Engineer: The site on this SMI1/KNR4 family protein from Bacillota mixes greasy isoleucines with charged glutamates and lysines, mostly on helices. How does a binder cover the first while accommodating the second? Ours is a 78-residue minibinder.

The target sequence is: MKDIIQTINNLENMRFIKPASIEQIIEAEKELGVNFADDYIKYVKKYGAISAKGIELTGVTTHERLSVVSITKKERNINPNIPANMYVIENTAIDSLITLQDETGKVYTITPNETPKLNCNSLSEYIEKSNF

The starting design is: MSYAEILYRMMVAYSAVLSEEEIKKNIGKYMEKVVENRKLRTMFVKFLKKYEADGIELDKSIEKHRDEVKEFVDLLMQ

Computed backbone of the complex, before any changes:
């Protein structure tokens, strides 16, 4: 069993912003028109947003660089192939590769001119696949 | 107006079993339940969008959408 909080706690050099309030989470869903997956909700309630060695996740935060709202809106504007029900969970400075999640917890990657490709089935699996 | 205040007034309007005082004392618990339950969260956001579009006082918007809000409150109380 892979709990998202335990997975994050095991990351090297993990830092977080601050827990997102329930109101921030509801507002973020409203602004994006998405339903966050249960693991994403759990993650942002605990940490808001994180950075660690090898990974920098979006979150629910006022820090624009890590804001899931800001980043998803920006990427939707650039890439019309991003489905309306998905939100960006990682956007490193690596050109063209964006990681998305949907409400079921499935994680996808997308490049320009392609539809999303399934990567894995949860946020924990994504983190472990990318860092361990 | 905070989302907790909106939820409070929705519950006061249509809860058959809780006093205003009980709702106010426990509003944080009910907000937590809303965020943790996808159906409740979706219904709450749907009402928020309708309230925003109505452009009228909250209590009037709650009355305008009474069937939807009653259903939400009933489900929240389960």
């Amino acid at each position: 069993m892979k709990d998202i909080i335990q997975t994050i706690n095991n990351l090297e050099n993990m830092r977080f912003i601050k827990p997102a309030s329930i109101e921030q989470i509801i507002e973020a869903e409203k602004e994006l028109g998405v339903n966050f997956a249960d693991d994403y909700i759990k993650y942002v309630k605990k940490y808001g947003a994180i950075s660690a060695k090898g990974i920098e996740l979006t979150g629910v935060t006022t820090h624009e660089r890590l804001s899931v709202v800001s980043i998803t809106k920006k990427e939707r504007n650039i890439n019309p192939n991003i489905p309306a029900n998905m939100y960006v969970i990682e956007n490193t400075a690596i050109d063209s590769l964006i990681t998305l999640q949907d409400e079921t917890g499935k994680v996808y990657t997308i490049t320009p001119n392609e539809t999303p490709k399934l990567n894995c089935n949860s946020l924990s699996e994504y983190i472990e696949k990318s860092n361990f | 107006m905070s989302y907790a205040e909106i939820l409070y007034r929705m519950m006061v309007a249509y809860s058959a079993v809780l006093s205003e005082e009980e709702i106010k004392k426990n509003i944080g618990k009910y907000m937590e339940k809303v965020v943790e339950n996808r159906k409740l969260r979706t219904m709450f956001v749907k009402f928020l969008k309708k309230y925003e579009a109505d452009g009228i006082e909250l209590d009037k918007s709650i009355e305008k959408h009474r069937d939807e809000v009653k259903e939400f409150v009933d489900l929240l109380m389960q």

Analyst: It starts with three helices contributing to the interface. Every structure and outcome here is computed, not measured.

Engineer: Is binding preserved, improved, or reduced following E32R in the binder?

Analyst: Reduced, by prediction. E32, on helix 2, rests against target I22 and forms a salt bridge with target K45. With arginine, the binder has no reliable placement, plausibly because one positive charge now faces another. The starting design remains the running best.

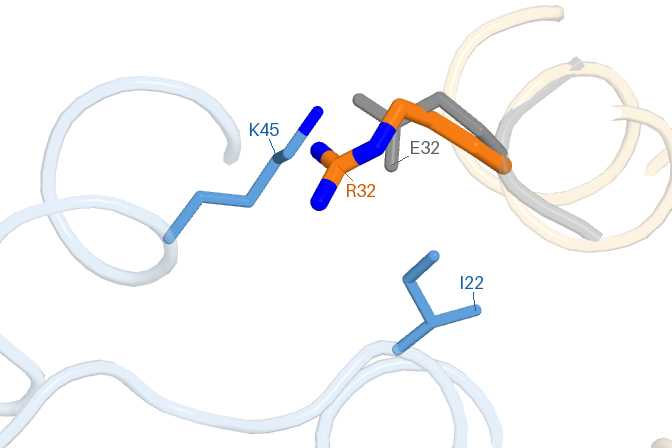
E32R laid onto the earlier design's pose near target I22 and K45, with the old side chain gray, the new one orange and target residues blue. These views use one predicted model apiece and draw its polar contacts as dashes; the discussion ignores those that don't recur across predictions.

Engineer: Is the interaction likely to be reinforced by Y3H with D54E?

Analyst: No, likely undermined. Y3, on helix 1, lies across target E23, I26 and E27 and hydrogen-bonds to both glutamates, while D54 has no lasting contact. The modelled complex becomes uncertain. Position 3 is the natural suspect, but this design cannot separate the two. Neither is kept.

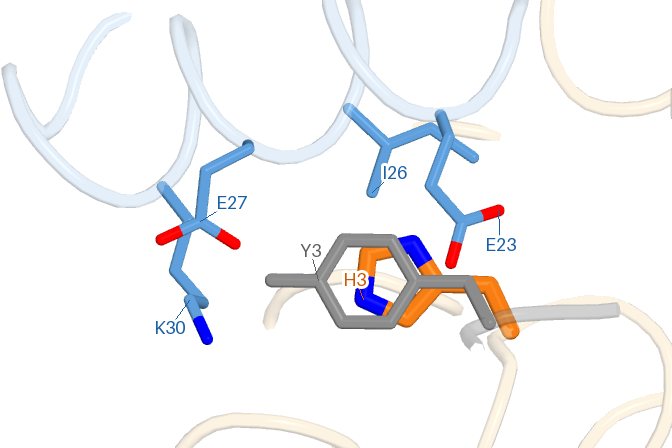
Y3H with target E23, I26, E27 and K30.

Engineer: Where does V45I stand relative to the running best?

Analyst: Ahead in predicted binding. On helix 3, valine touches only target K30, whereas isoleucine also reaches I26 and E29. The extra carbon seems to fill space beside a hydrophobic residue and the nonpolar stems of two charged ones. This becomes the running best.

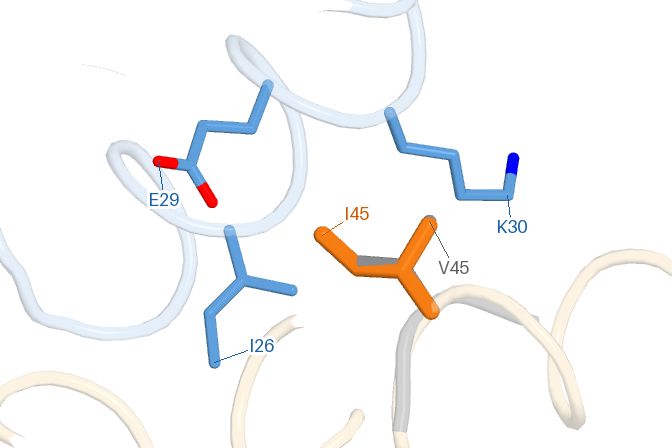
V45I with target I26, E29 and K30.

Engineer: Is V35L with R38K an upgrade?

Analyst: Yes, a large predicted upgrade. On helix 2, V35 meets target I22 and I25, and leucine adds target I41 and K45. On helix 3, K38 retains the contact with target N35 but gives up the arginine's salt bridge to target D38 and its hydrogen bond to the E103 backbone. Fuller hydrophobic packing may outweigh those losses, though neither mutation appears alone. Both join V45I in the running best.

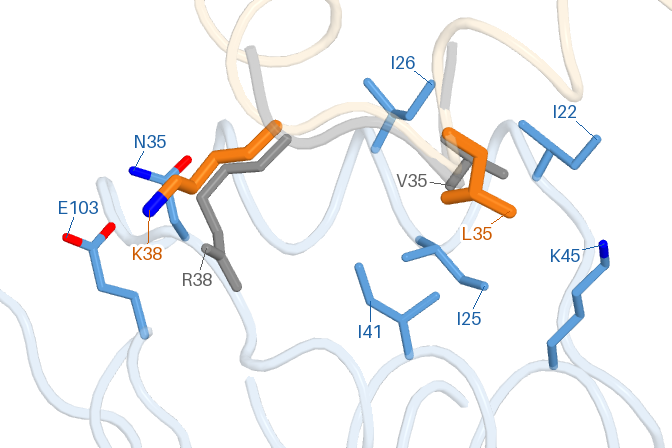
V35L and R38K with target I22, I25, I26, N35, I41, K45 and E103.

Engineer: What's the likely effect of Y3L with L35F?

Analyst: Likely a large loss in binding. Leucine at 3 keeps target E23 and I26 but loses E27. Phenylalanine at 35 adds target I26 to its neighbours, as does binder R41, yet binder E32 leaves target I22 and binder K38 leaves target N35. The bulky ring may shift the fit, or the missing tyrosine may be responsible. Both mutations are dropped.

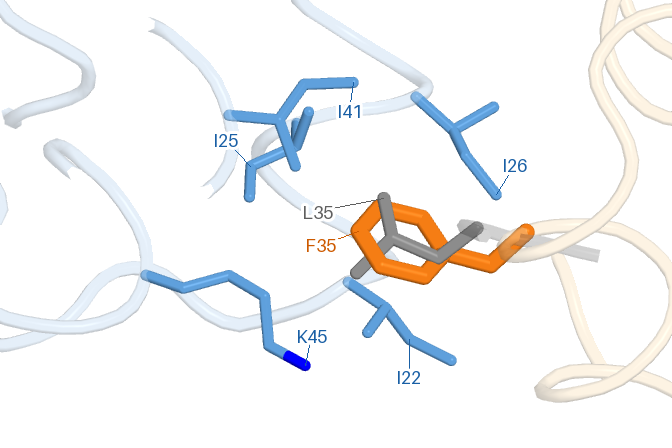
L35F with target I22, I25, I26, I41 and K45.

Engineer: Does M31A preserve, improve, or reduce binding?

Analyst: It sharply reduces predicted binding. Both methionine and alanine touch target I22 from helix 2, so the contacts alone don't explain it. Perhaps the long, flexible side chain covers that isoleucine more fully, or supports the binder's own fold. M31 stays.

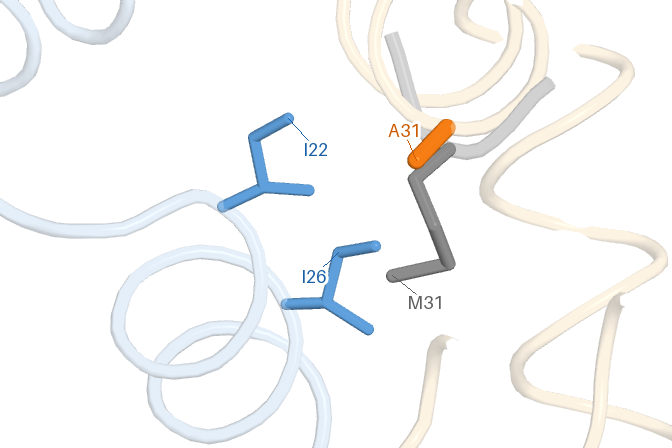
M31A with target I22 and I26.

Engineer: Are M31W and I45H together likely to reinforce the interaction?

Analyst: No, likely badly undermined. Binder M31 sits against target I22, and binder I45 against I26, E29 and K30. With both replaced, the prediction cannot settle on an arrangement. Tryptophan could be too bulky, or histidine too polar, for spots that hold slimmer nonpolar chains. Neither carries forward.

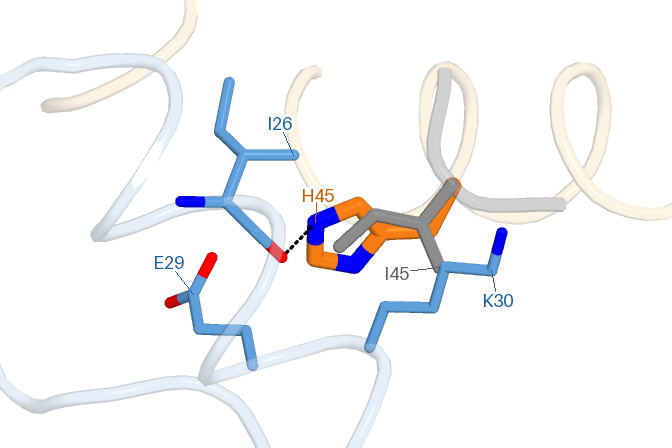
I45H with target I26, E29 and K30.

Engineer: How does R41L with F44L compare with the running best?

Analyst: Far behind in predicted binding. On helix 3, R41 makes a salt bridge with target E29, and F44 leans on target I26. The pair of leucines leaves no trustworthy binding mode. One removes a charge partner and the other shrinks a hydrophobic contact, so either could matter. The running best is unchanged.

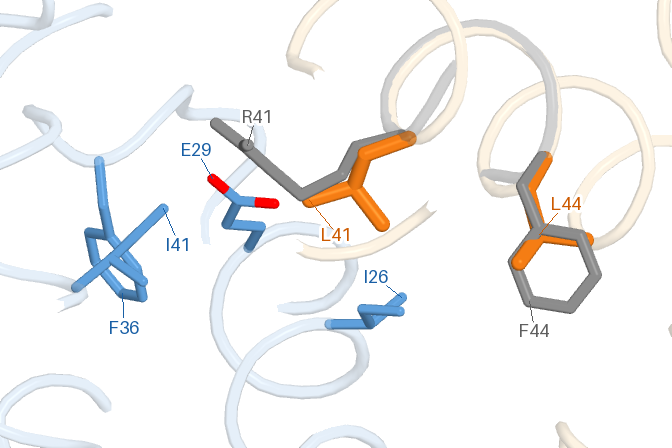
R41L and F44L laid onto the earlier design's pose, with target I26, E29, F36 and I41.

Engineer: Is Y3H on its own an upgrade?

Analyst: No, a predicted downgrade. In the running best, Y3 touches target E23, I26 and E27 without hydrogen bonds. Histidine keeps all three neighbours and adds a backbone hydrogen bond with E23 and another bond with E27. More hydrogen bonds need not help, since exposed polar groups already bond with water, and tyrosine's larger ring may cover the surface better. Y3 stays.

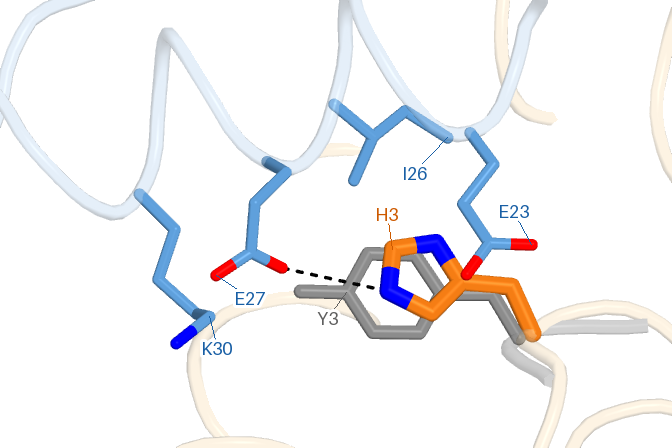
Y3H with target E23, I26, E27 and K30.

Engineer: What should we expect from Y3K?

Analyst: Likely a large loss in binding. Lysine might seem a match for target E23 and E27, but the tyrosine's contacts give way to an unresolved interface. I infer that a broad ring, which also covers target I26, suits this spot better than a flexible positive chain. It is not kept.

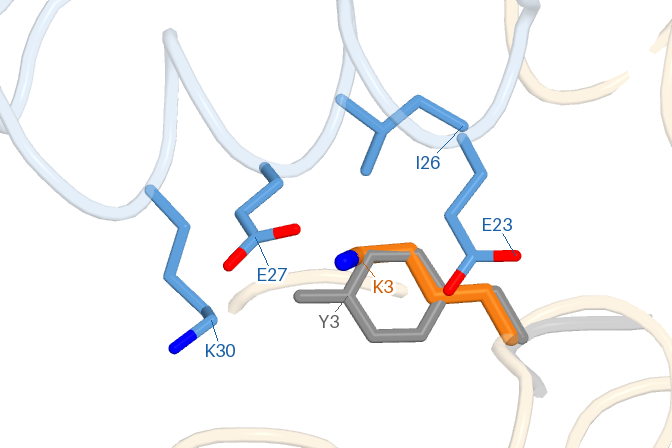
Y3K laid onto the earlier design's pose, with target E23, I26, E27 and K30.

Engineer: Is binding preserved, improved, or reduced following R41A?

Analyst: Greatly reduced, in the prediction. Alanine can neither reach along target E29 nor pair with its charge, and the binder's position becomes doubtful. This single mutation shows that the prediction depends on the arginine, probably for both length and charge. R41 stays.

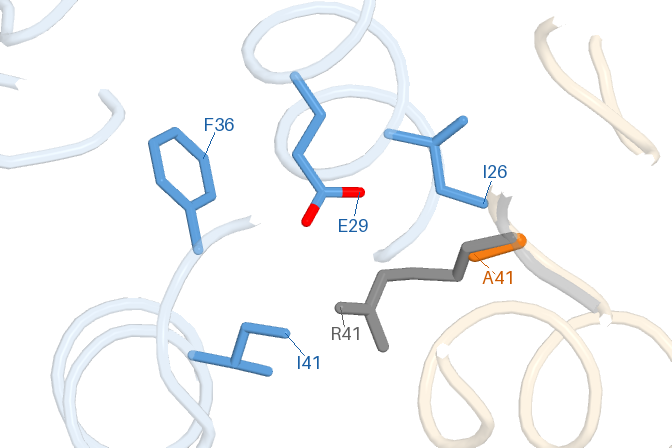
R41A laid onto the earlier design's pose, with target I26, E29, F36 and I41.

Engineer: Is the interaction likely to be strengthened by Y3N with E36D?

Analyst: No, likely much weakened. Asparagine removes the ring lying over target E23, I26 and E27, while aspartate shortens a helix 2 residue that only grazes target K45. No convincing complex emerges. That fits the other replacements of Y3, although E36D may contribute. Both are set aside.

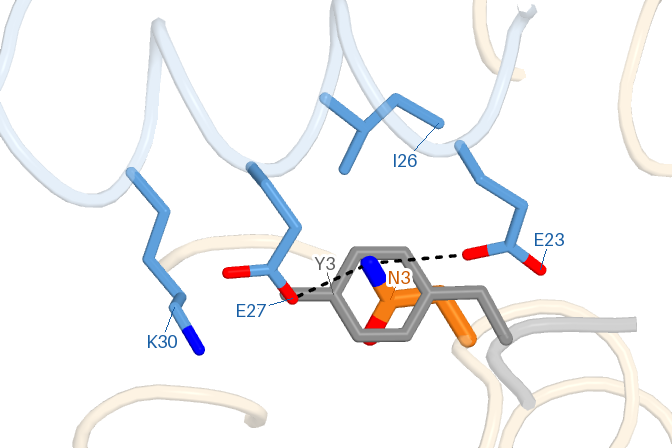
Y3N with target E23, I26, E27 and K30.

Engineer: Where does Y3L with E32I stand against the running best?

Analyst: Far behind, as modelled. Leucine here keeps the tyrosine's neighbours, target E23, I26 and E27. Isoleucine at 32 still touches target I22 but cannot form the salt bridge to target K45. Losing that pairing is a plausible cause, as is losing the ring, and the two cannot be disentangled. Neither is adopted.

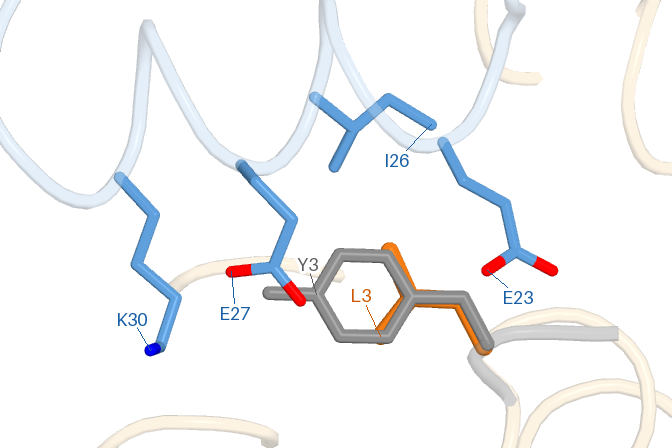
Y3L with target E23, I26, E27 and K30.

Engineer: Is K49Q with E52Y an upgrade?

Analyst: No, a predicted downgrade. Both helix 3 positions face target K30. Glutamine preserves the contact that K49 makes, but tyrosine trades the E52 salt bridge for a glancing touch. The lost charge pair is the likelier explanation, though it isn't isolated. The running best holds.

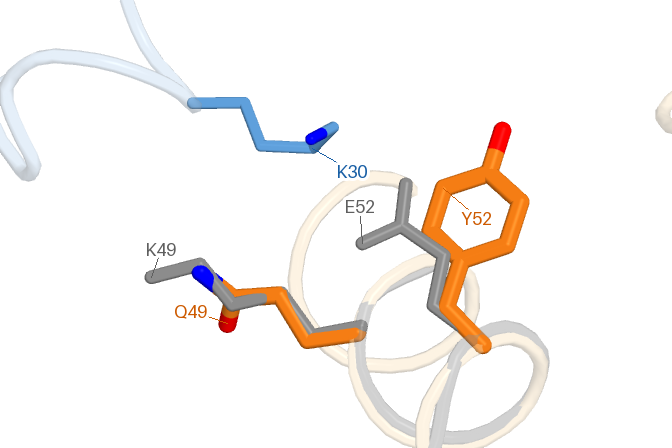
K49Q and E52Y with target K30.

Engineer: What's the likely effect of K39E with A53K?

Analyst: Likely no real change in binding. Both positions are on helix 3, and neither makes a persistent contact with the target before or after, which probably explains why the altered charges are tolerated. They are not carried forward.

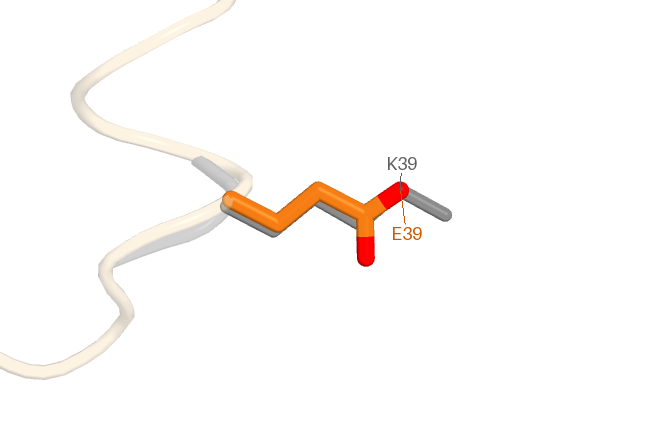
K39E, with no target residue close enough to be drawn.

Engineer: Does R41E with F44W preserve, improve, or reduce binding?

Analyst: It reduces predicted binding substantially. Glutamate puts a negative charge where arginine pairs with target E29, and tryptophan enlarges the ring against target I26. The docking becomes unreliable. Repulsion would fit the result with R41A, but the tryptophan's share is unknown. Both are dropped.

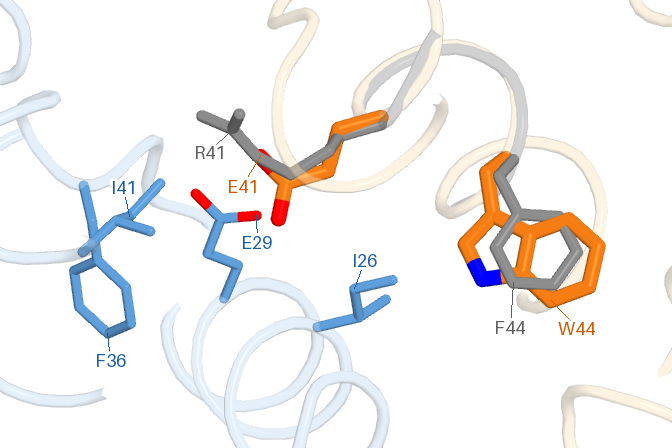
R41E and F44W laid onto the earlier design's pose, with target I26, E29, F36 and I41.

Engineer: Which design comes out best overall?

Analyst: The one carrying V35L, R38K and V45I. It is predicted to bind far better than the start, with a confidently modelled interface.

Its sequence is: MSYAEILYRMMVAYSAVLSEEEIKKNIGKYMEKVLENKKLRTMFIKFLKKYEADGIELDKSIEKHRDEVKEFVDLLMQ

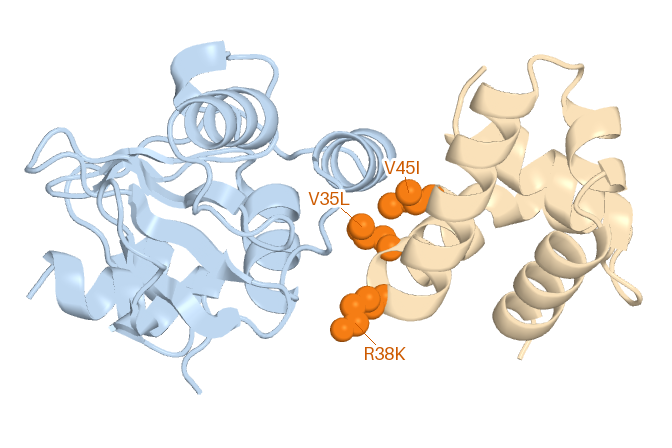
The whole final complex, with the target pale blue, the binder pale orange and side chains that differ from the start as orange spheres.

Engineer: So what does this target want from a binder?

Analyst: The predictions favor well-fitted nonpolar side chains over the target's isoleucines. That means methionine at binder position 31 against target I22, isoleucine at 45 across target I26, E29 and K30, and tyrosine at 3 over target E23, I26 and E27. Leucine at 35 reaches target I22, I25, I41 and K45, though its predicted gain comes jointly with lysine at 38. Binder F44 also covers target I26, but is never changed alone.

Around that packing, they favor complementary charges: binder R41 with target E29, binder E32 with target K45 and, less certainly, binder E52 with target K30. Binder K38 and T42 meet target N35, and binder L48 and K49 flank target K30.

They disfavor reversing the charge at 32, cutting 31 or 41 back to alanine, and trading the tyrosine at 3 for histidine or lysine. Larger rings at 31, 35 and 44 also fare poorly, though only alongside other mutations. Extra contacts or hydrogen bonds alone are no assurance of better predicted binding.